Side-chain swaps in an antibody against the TIAM2 PDZ domain

The target is the PDZ domain of human Rho guanine nucleotide exchange factor TIAM2: DVQLTKTGSVCDFGFAVTAQVDERQHLSRIFISDVLPDGLAYGEGLRKGNEIMTLNGEAVSDLDLKQMEALFSEKSVGLTLIARPPD

The starting antibody Fv, numbered sequentially along each chain, is: VH: QVQLVQSGAEVRKPGASVTVSCKTSGYAFRYYAIVWVRQAPGQGLEWMGVIIPKNGATYFAQKFKGRVTLTRDTSTSTVFMELSSLRSDDTAIYYCARPNLVVFGGFLPQSLNFWGQGTLVTVSS VL: DIVMTQSPLSLPVTPGEAASISCRSSQSLLDSDGKTKLDWYLQKPGQSPQLLIYLVSNRATGVPHRFSGSGSGTEFTLKISRVEAEDVGVYYCMQRRKGYTFGQGTKVEIK

Predicted complex (target, then binder):
Amino acid sequence: DVQLTKTGSVCDFGFAVTAQVDERQHLSRIFISDVLPDGLAYGEGLRKGNEIMTLNGEAVSDLDLKQMEALFSEKSVGLTLIARPPD
Amino acid sequence: QVQLVQSGAEVRKPGASVTVSCKTSGYAFRYYAIVWVRQAPGQGLEWMGVIIPKNGATYFAQKFKGRVTLTRDTSTSTVFMELSSLRSDDTAIYYCARPNLVVFGGFLPQSLNFWGQGTLVTVSS
Amino acid sequence: DIVMTQSPLSLPVTPGEAASISCRSSQSLLDSDGKTKLDWYLQKPGQSPQLLIYLVSNRATGVPHRFSGSGSGTEFTLKISRVEAEDVGVYYCMQRRKGYTFGQGTKVEIK
Repeated sequence: DVQLTKTGSVCDFGFAVTAQVDERQHLSRIFISDVLPDGLAYGEGLRKGNEIMTLNGEAVSDLDLKQMEALFSEKSVGLTLIARPPD
Repeated sequence: QVQLVQSGAEVRKPGASVTVSCKTSGYAFRYYAIVWVRQAPGQGLEWMGVIIPKNGATYFAQKFKGRVTLTRDTSTSTVFMELSSLRSDDTAIYYCARPNLVVFGGFLPQSLNFWGQGTLVTVSS
Repeated sequence: DIVMTQSPLSLPVTPGEAASISCRSSQSLLDSDGKTKLDWYLQKPGQSPQLLIYLVSNRATGVPHRFSGSGSGTEFTLKISRVEAEDVGVYYCMQRRKGYTFGQGTKVEIK
């Protein structure tokens, strides 16, 4: 597992995600789609293809699109995530 | 149900510009990329570019940089593709397509799950 | 840039026969996430393209099991175990490891 715990802008951590949603537009799975090699996330072990299991203590299935958008839009955020390599 | 409905056929002279619209429905517009692909008569498929509606970020195939402009109108859930400095070899059917995953923070090329009906653009003198 | 090459470009078939389409890339399509970024699309006459197979071997929703994909690295194959009349059209492979590049297409038609 990979754990990232940092305060800052998510864009400054240097990663991007893609997410699967269900028919009701609720999140089901989130994947790391890119990680900048010189970024903080890469240094903490995050890699393209990792699946995010929790964000700030919450399971991905308990998050919605607006919460995800807010997280990526905030100027400064405390971020804790747990991620795992692809199967 | 996801739908992508494109604007109607266009005829233009060389040197002009054309805009094709792609109106979407049935999903949360601002979170999914929209990809543009064209097909010249009797030819294969050719990627042009991508727009992420949430922030308007765009990515282009090298061949089309400088000639293609992609924009969106979130209030109408519509993406627009403008191709400038038209030449006769720009005659093609232009498609918009949507992948299946929402994006945050960047772009990743994805499978193209939903397609518009296509828009014929004819460039002739 | 990644070049995609399909063969054959034209494939006449008798209904009920198997069909096989090859696709080769100029570079490995294995990405850093461990996935091989090769899809197949079918464009039936007069229609928009439709996703058929993604990530080499996964059938898209609603795609019949007679379609199967295989391959790795730079060489890939789409097989139709028993061709039906509704399978006519142009088949494209597409790489998406670096942007998008389609093969030239393989026209499948009933002879």

All structures and binding effects here are computed by a model, not measured.

In the heavy Y32F variant, the interaction with the target is predicted to weaken. Heavy Tyr32, in CDR-H1, only grazes target Val21 and Gln25. Phenylalanine keeps the ring, drops the hydroxyl and packs against Val21. That closer packing does not explain the loss, though the hydroxyl may suit this partly polar spot or help support the loop. The starting design remains the running best.

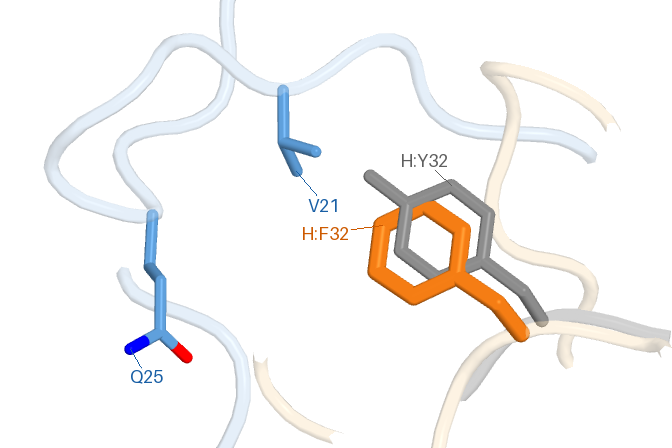
Heavy Y32F beside target Val21 and Gln25, with the old side chain in gray, the new one in orange and target residues in blue. The close-ups each come from a single predicted structure, whose polar contacts are dashed; some don't hold up in repeat predictions, and the text doesn't count them.

With heavy G105S, binding is expected to decrease relative to the running best. Heavy Gly105, in CDR-H3, lies in light contact with target Phe15, Ala16 and Phe72. With serine there, the antibody cannot be placed reliably on the target. Glycine may fit because it takes little room or allows a backbone turn that other residues resist. The swap is dropped.

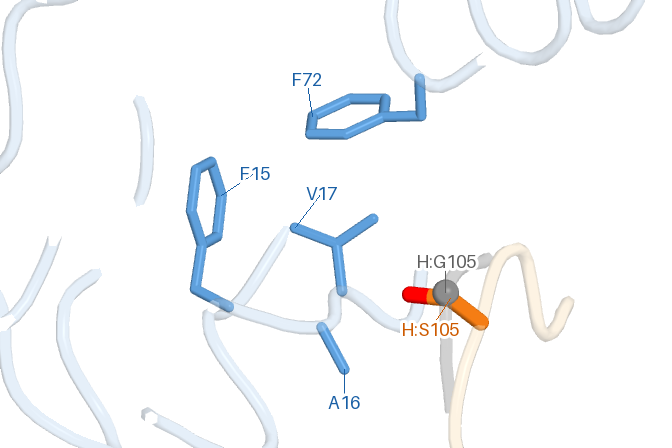
Heavy G105S with target Phe15, Ala16, Val17 and Phe72.

Predicted affinity after heavy Y32D stands far below that of the running best. Aspartate replaces the ring near target Val21 and Gln25 with a short, charged group, and no dependable binding arrangement emerges. Since phenylalanine costs less, the ring probably matters as well as the hydroxyl, and a charge may sit poorly beside valine. Heavy Tyr32 stays.

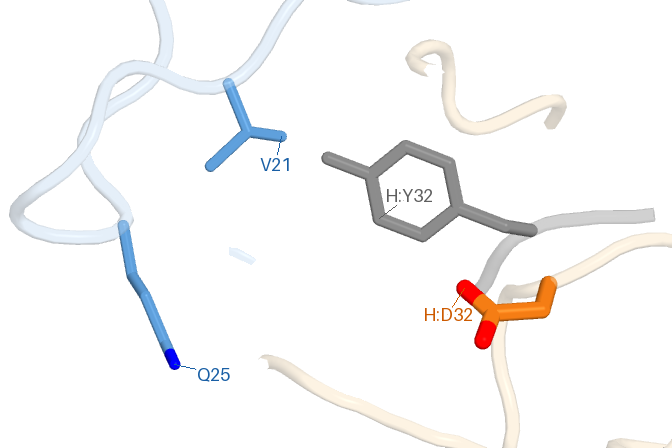
Heavy Y32D with target Val21 and Gln25.

Swapping in heavy V102L is predicted to leave the antibody a much weaker binder. Heavy Val102, in CDR-H3, forms a backbone-to-backbone hydrogen bond with Ala19 on a target strand, while nestling against target Ala19, Val21 and Leu65. The leucine complex is too uncertain to read. Both residues are hydrophobic, but valine is shorter and branches next to the backbone, which favors an extended strand. Shape therefore seems to count here, and valine is kept.

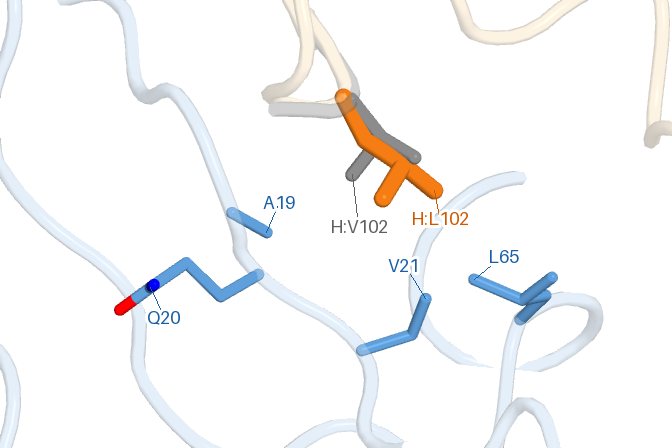
Heavy V102L with target Ala19, Gln20, Val21 and Leu65.

The heavy R30H swap seems to hurt predicted binding badly. Heavy Arg30, in CDR-H1, makes a salt bridge with Glu69 on a target helix. Histidine is shorter and mostly uncharged at neutral pH, so it probably cannot replace that bridge, although the model gives no trustworthy structure to check. Arginine stays.

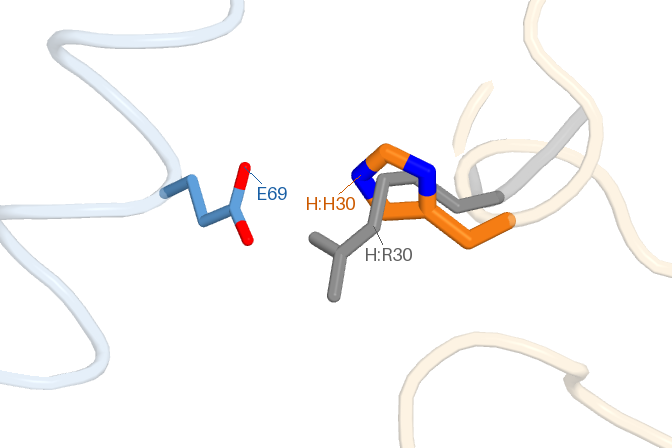
Heavy R30H with target Glu69.

With heavy F104A, computed binding goes down sharply. Heavy Phe104, in CDR-H3, joins two parts of the site. It hydrogen-bonds backbone to backbone with Val17 on the target strand, and packs against both Val17 and the helical target residues Leu65, Met68, Glu69 and Phe72. The alanine variant finds no convincing placement, plausibly because a methyl group leaves this largely hydrophobic space unfilled. It is set aside.

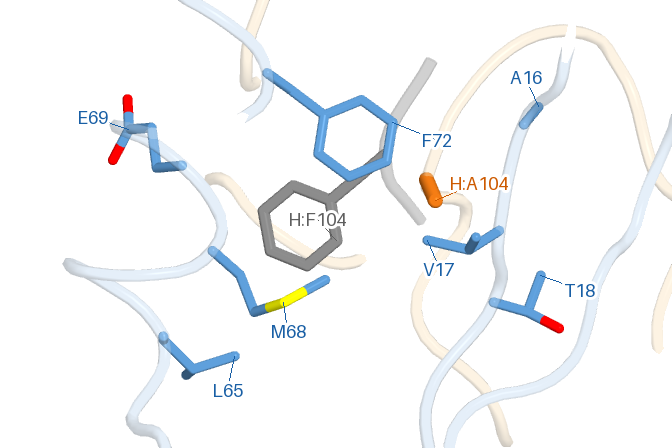
Heavy F104A, laid onto the earlier design's pose, with target Val17, Leu65, Met68, Glu69 and Phe72.

In the heavy L101E variant, the modelled interaction with the target is strengthened. Heavy Leu101, in CDR-H3, rests against target Thr18, Ala19 and Gln20. Glutamate keeps the contacts with Ala19 and Gln20 and gives up the one with Thr18. No new bond accounts for the gain, but a polar side chain may suit the threonine and glutamine on this strand better than leucine does. This variant becomes the running best.

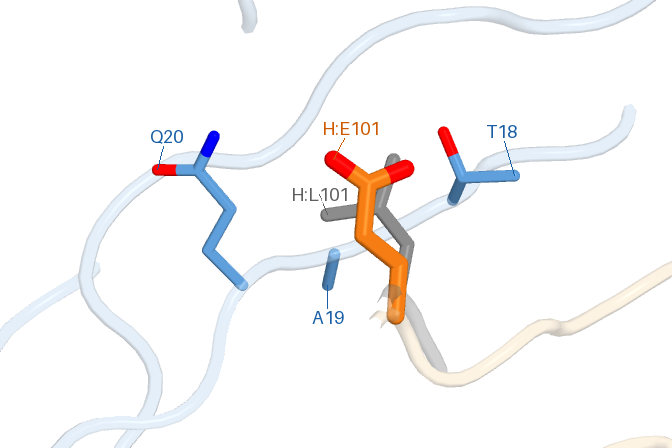
Heavy L101E with target Thr18, Ala19 and Gln20.

Once heavy G105F is introduced, binding is expected to fall far below that of the running best. A bulky ring replaces the glycine that skims target Phe15, Ala16 and Phe72, and the model no longer settles on a complex. Hydrophobic neighbors might seem to invite phenylalanine, but serine also does poorly here, which suggests a need for glycine's small size or flexibility. The swap is discarded.

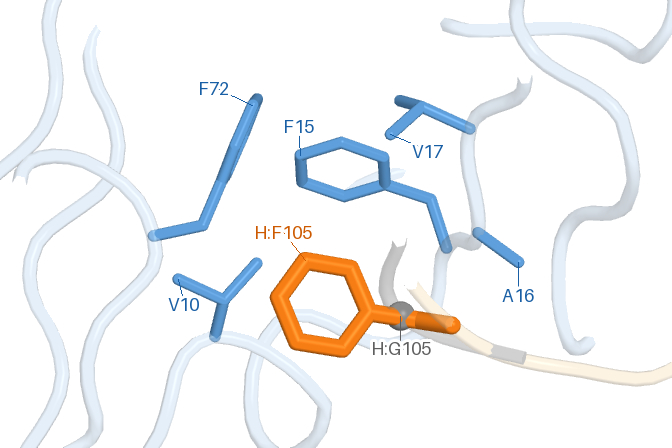
Heavy G105F with target Val10, Phe15, Ala16, Val17 and Phe72.

Computed affinity after heavy F104P stands far below that of the running best, so phenylalanine remains. Proline removes the ring that lies between the target's strand and helix. It also restricts the backbone and lacks an amide hydrogen, which could upset the pairing with target Val17. With no reliable structure, these effects cannot be separated.

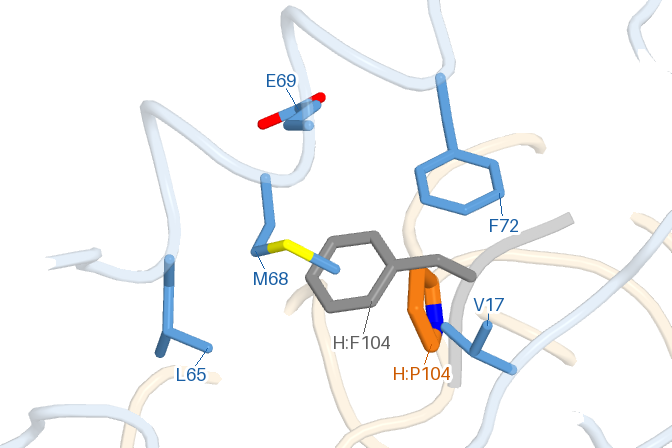
Heavy F104P, laid onto the earlier design's pose, with target Val17, Leu65, Met68, Glu69 and Phe72.

Swapping in heavy Q110N is expected to leave the antibody a weaker binder. Heavy Gln110, in CDR-H3, just reaches target Thr18. Asparagine carries the same amide on a chain one carbon shorter and makes no consistent target contact. Heavy Glu101 gains a hydrogen bond to Thr18, yet the variant still loses ground. Glutamine's reach may matter more than its faint contact suggests, and it is retained.

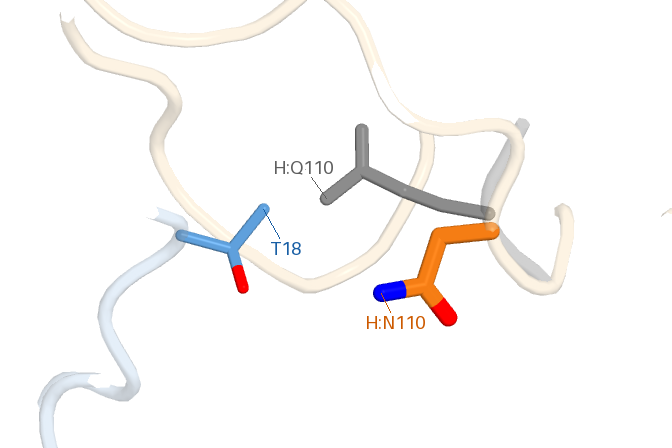
Heavy Q110N with target Thr18.

The heavy G106R swap appears to do great harm to modelled binding. Heavy Gly106, in CDR-H3, brushes target Ala16, whereas the arginine variant has no well-defined position on the target. A long, charged side chain may crowd the strand, or the loop may need a second flexible glycine. The running best is unchanged.

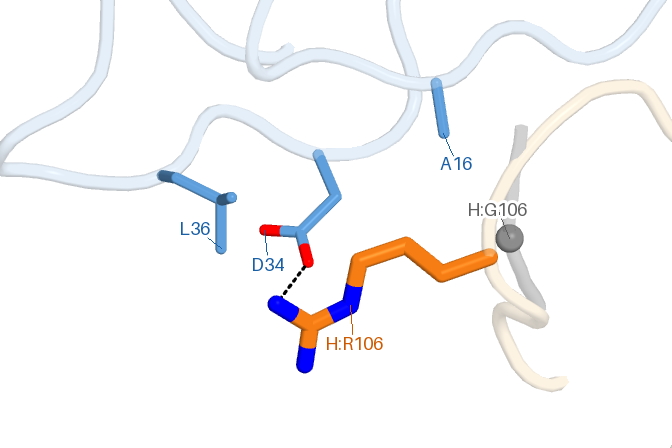
Heavy G106R with target Ala16, Asp34 and Leu36.

With heavy F104Y, predicted binding stays about where it is. Tyrosine keeps the backbone hydrogen bond to target Val17 and the packing against Glu69 and Phe72, but loses the packing against Val17, Leu65 and Met68. Elsewhere, heavy Lys54 gains a salt bridge to target Glu69, while heavy Tyr31, Glu101 and Val102 lose their packing with target Glu69, Ala19 and Val21, respectively. The interface seems to accommodate the hydroxyl by trading contacts. With no clear gain, heavy Phe104 is kept.

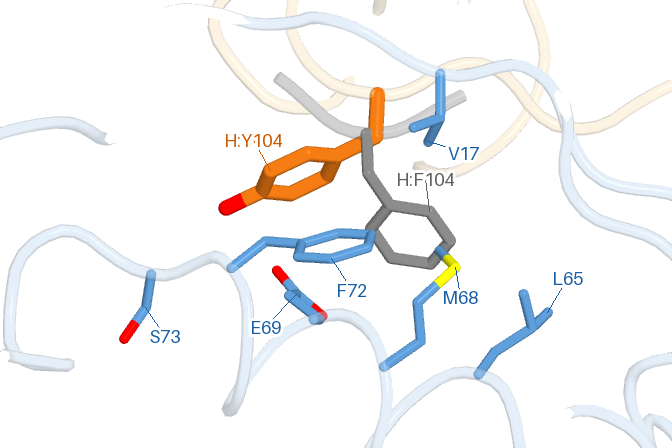
Heavy F104Y with target Val17, Leu65, Met68, Glu69, Phe72 and Ser73.

In the heavy F104L variant, the computed interaction is greatly weakened. Leucine preserves the backbone bond to target Val17 and packs against Val17 and Met68, but no longer against Leu65, Glu69 or Phe72. Heavy Glu101 also loses its packing with target Ala19. Taken with alanine, proline and tyrosine, this suggests that hydrophobicity alone is insufficient and that the position needs an aromatic ring reaching target Glu69 and Phe72. Leucine is not carried forward.

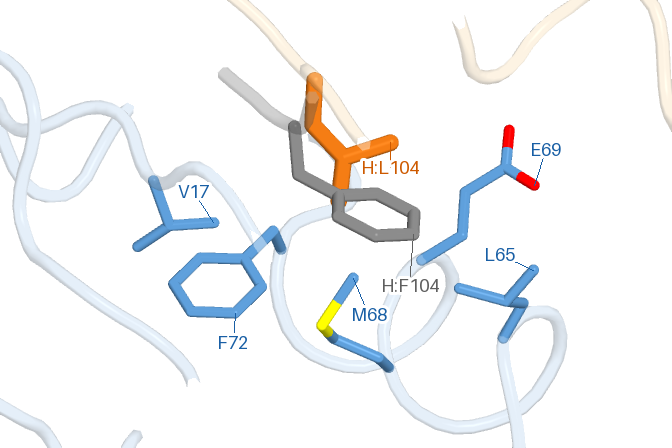
Heavy F104L with target Val17, Leu65, Met68, Glu69 and Phe72.

With heavy A28R, binding is expected to stay roughly level with the running best. Heavy Ala28, in CDR-H1, makes only glancing contact with target Gln25 and Leu65, and arginine does the same. Heavy Glu101 loses its packing with target Ala19 at no evident cost. This looks like an edge position, with room for a long side chain but no acidic partner for its charge. Alanine stays.

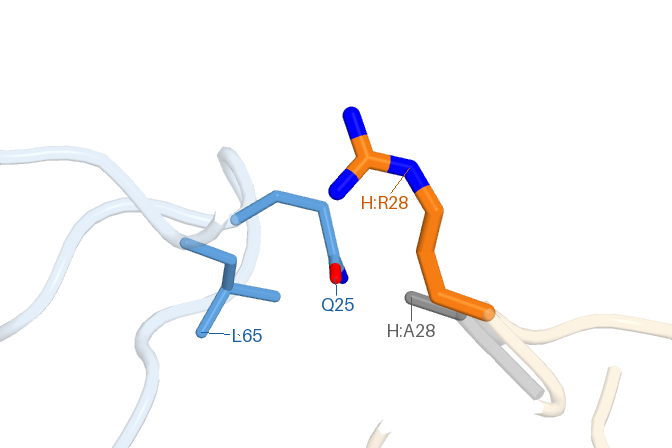
Heavy A28R with target Gln25 and Leu65.

Predicted affinity after heavy K54E stands above that of the running best. Heavy Lys54, in CDR-H2, lies against target Glu69, and glutamate does too. This brings two negative charges together, which should be unfavorable, so the local contact does not explain the result. Farther away, heavy Glu101 gains a hydrogen bond to target Thr18 and heavy Leu108 gains packing against target Lys48, so the benefit may come from a small shift across the interface. The running best now carries heavy L101E+K54E.

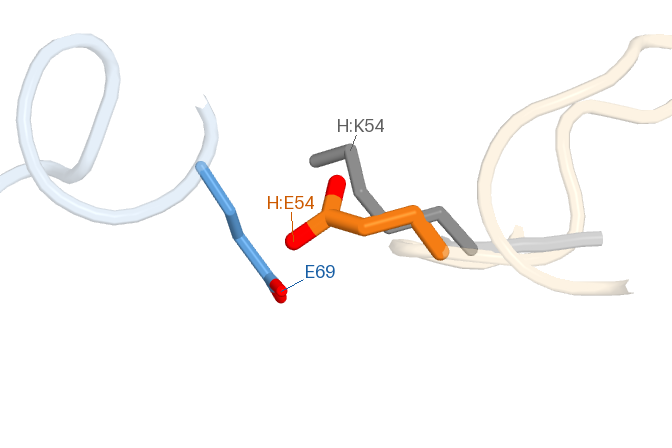
Heavy K54E with target Glu69.

Swapping in heavy L108S is predicted to leave the antibody a much stronger binder. Heavy Leu108, in CDR-H3, leans on target Ser33 and Lys48, both polar. Serine lets go of Lys48, stays against Ser33 and adds a hydrogen bond to its backbone. Heavy Gln110 also now packs against target Thr18. A small hydroxyl-bearing side chain probably matches this strand better and may let the loop sit closer. The swap is kept.

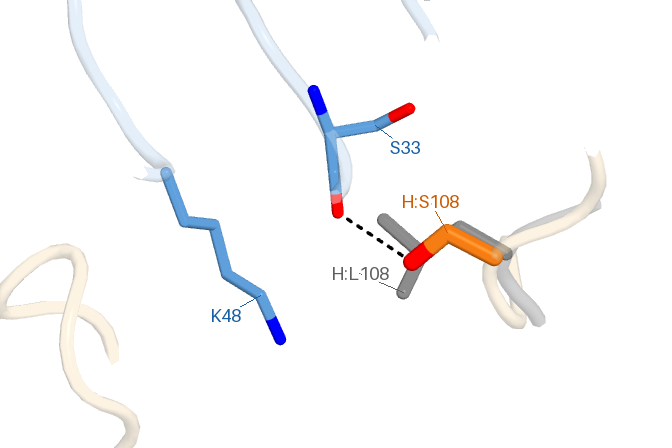
Heavy L108S with target Ser33 and Lys48.

The best design overall is heavy L101E+K54E+L108S. It has a confidently modelled interface and is predicted to bind far better than the start.

Its sequence is: VH: QVQLVQSGAEVRKPGASVTVSCKTSGYAFRYYAIVWVRQAPGQGLEWMGVIIPENGATYFAQKFKGRVTLTRDTSTSTVFMELSSLRSDDTAIYYCARPNEVVFGGFSPQSLNFWGQGTLVTVSS VL: DIVMTQSPLSLPVTPGEAASISCRSSQSLLDSDGKTKLDWYLQKPGQSPQLLIYLVSNRATGVPHRFSGSGSGTEFTLKISRVEAEDVGVYYCMQRRKGYTFGQGTKVEIK

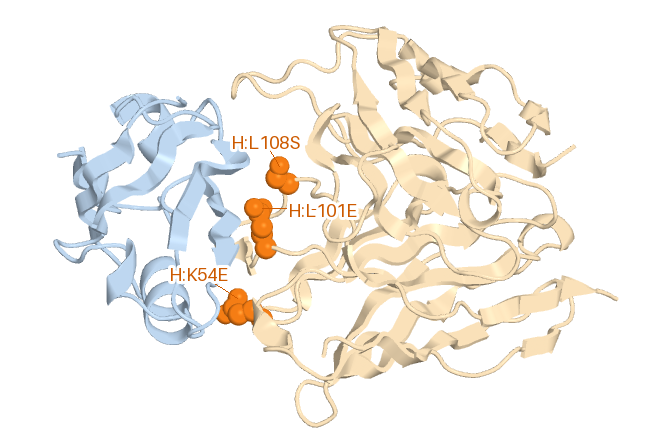
The whole final complex, with the target in pale blue, the antibody in pale orange and the side chains of heavy L101E+K54E+L108S as orange spheres.

Against this target, the predictions favor a CDR-H3 that pairs its backbone with target Val17 and Ala19 while packing against the neighboring helix. That core calls for a compact valine at heavy 102 and an aromatic ring, phenylalanine or tyrosine, at heavy 104. Around it, they favor polar side chains on polar surfaces: heavy Glu101 by target Thr18 and Gln20, heavy Ser108 at the backbone of target Ser33, and heavy Gln110 reaching target Thr18.

They also favor keeping heavy Tyr32, and heavy Arg30 with its salt bridge to target Glu69. Glutamate is preferred to lysine at heavy 54, though that is no general case for pairing like charges, and arginine at heavy 28 adds nothing. Heavy Tyr31 contacts target Leu65 and Glu69, and light Asp31 and Asp33 contact target Lys48, but no swap tests their value. The changes to avoid are adding side chains at heavy Gly105 or Gly106, removing the ring at heavy 32 or 104, and even mild-looking swaps such as heavy Y32F, V102L and Q110N, which all lower predicted binding.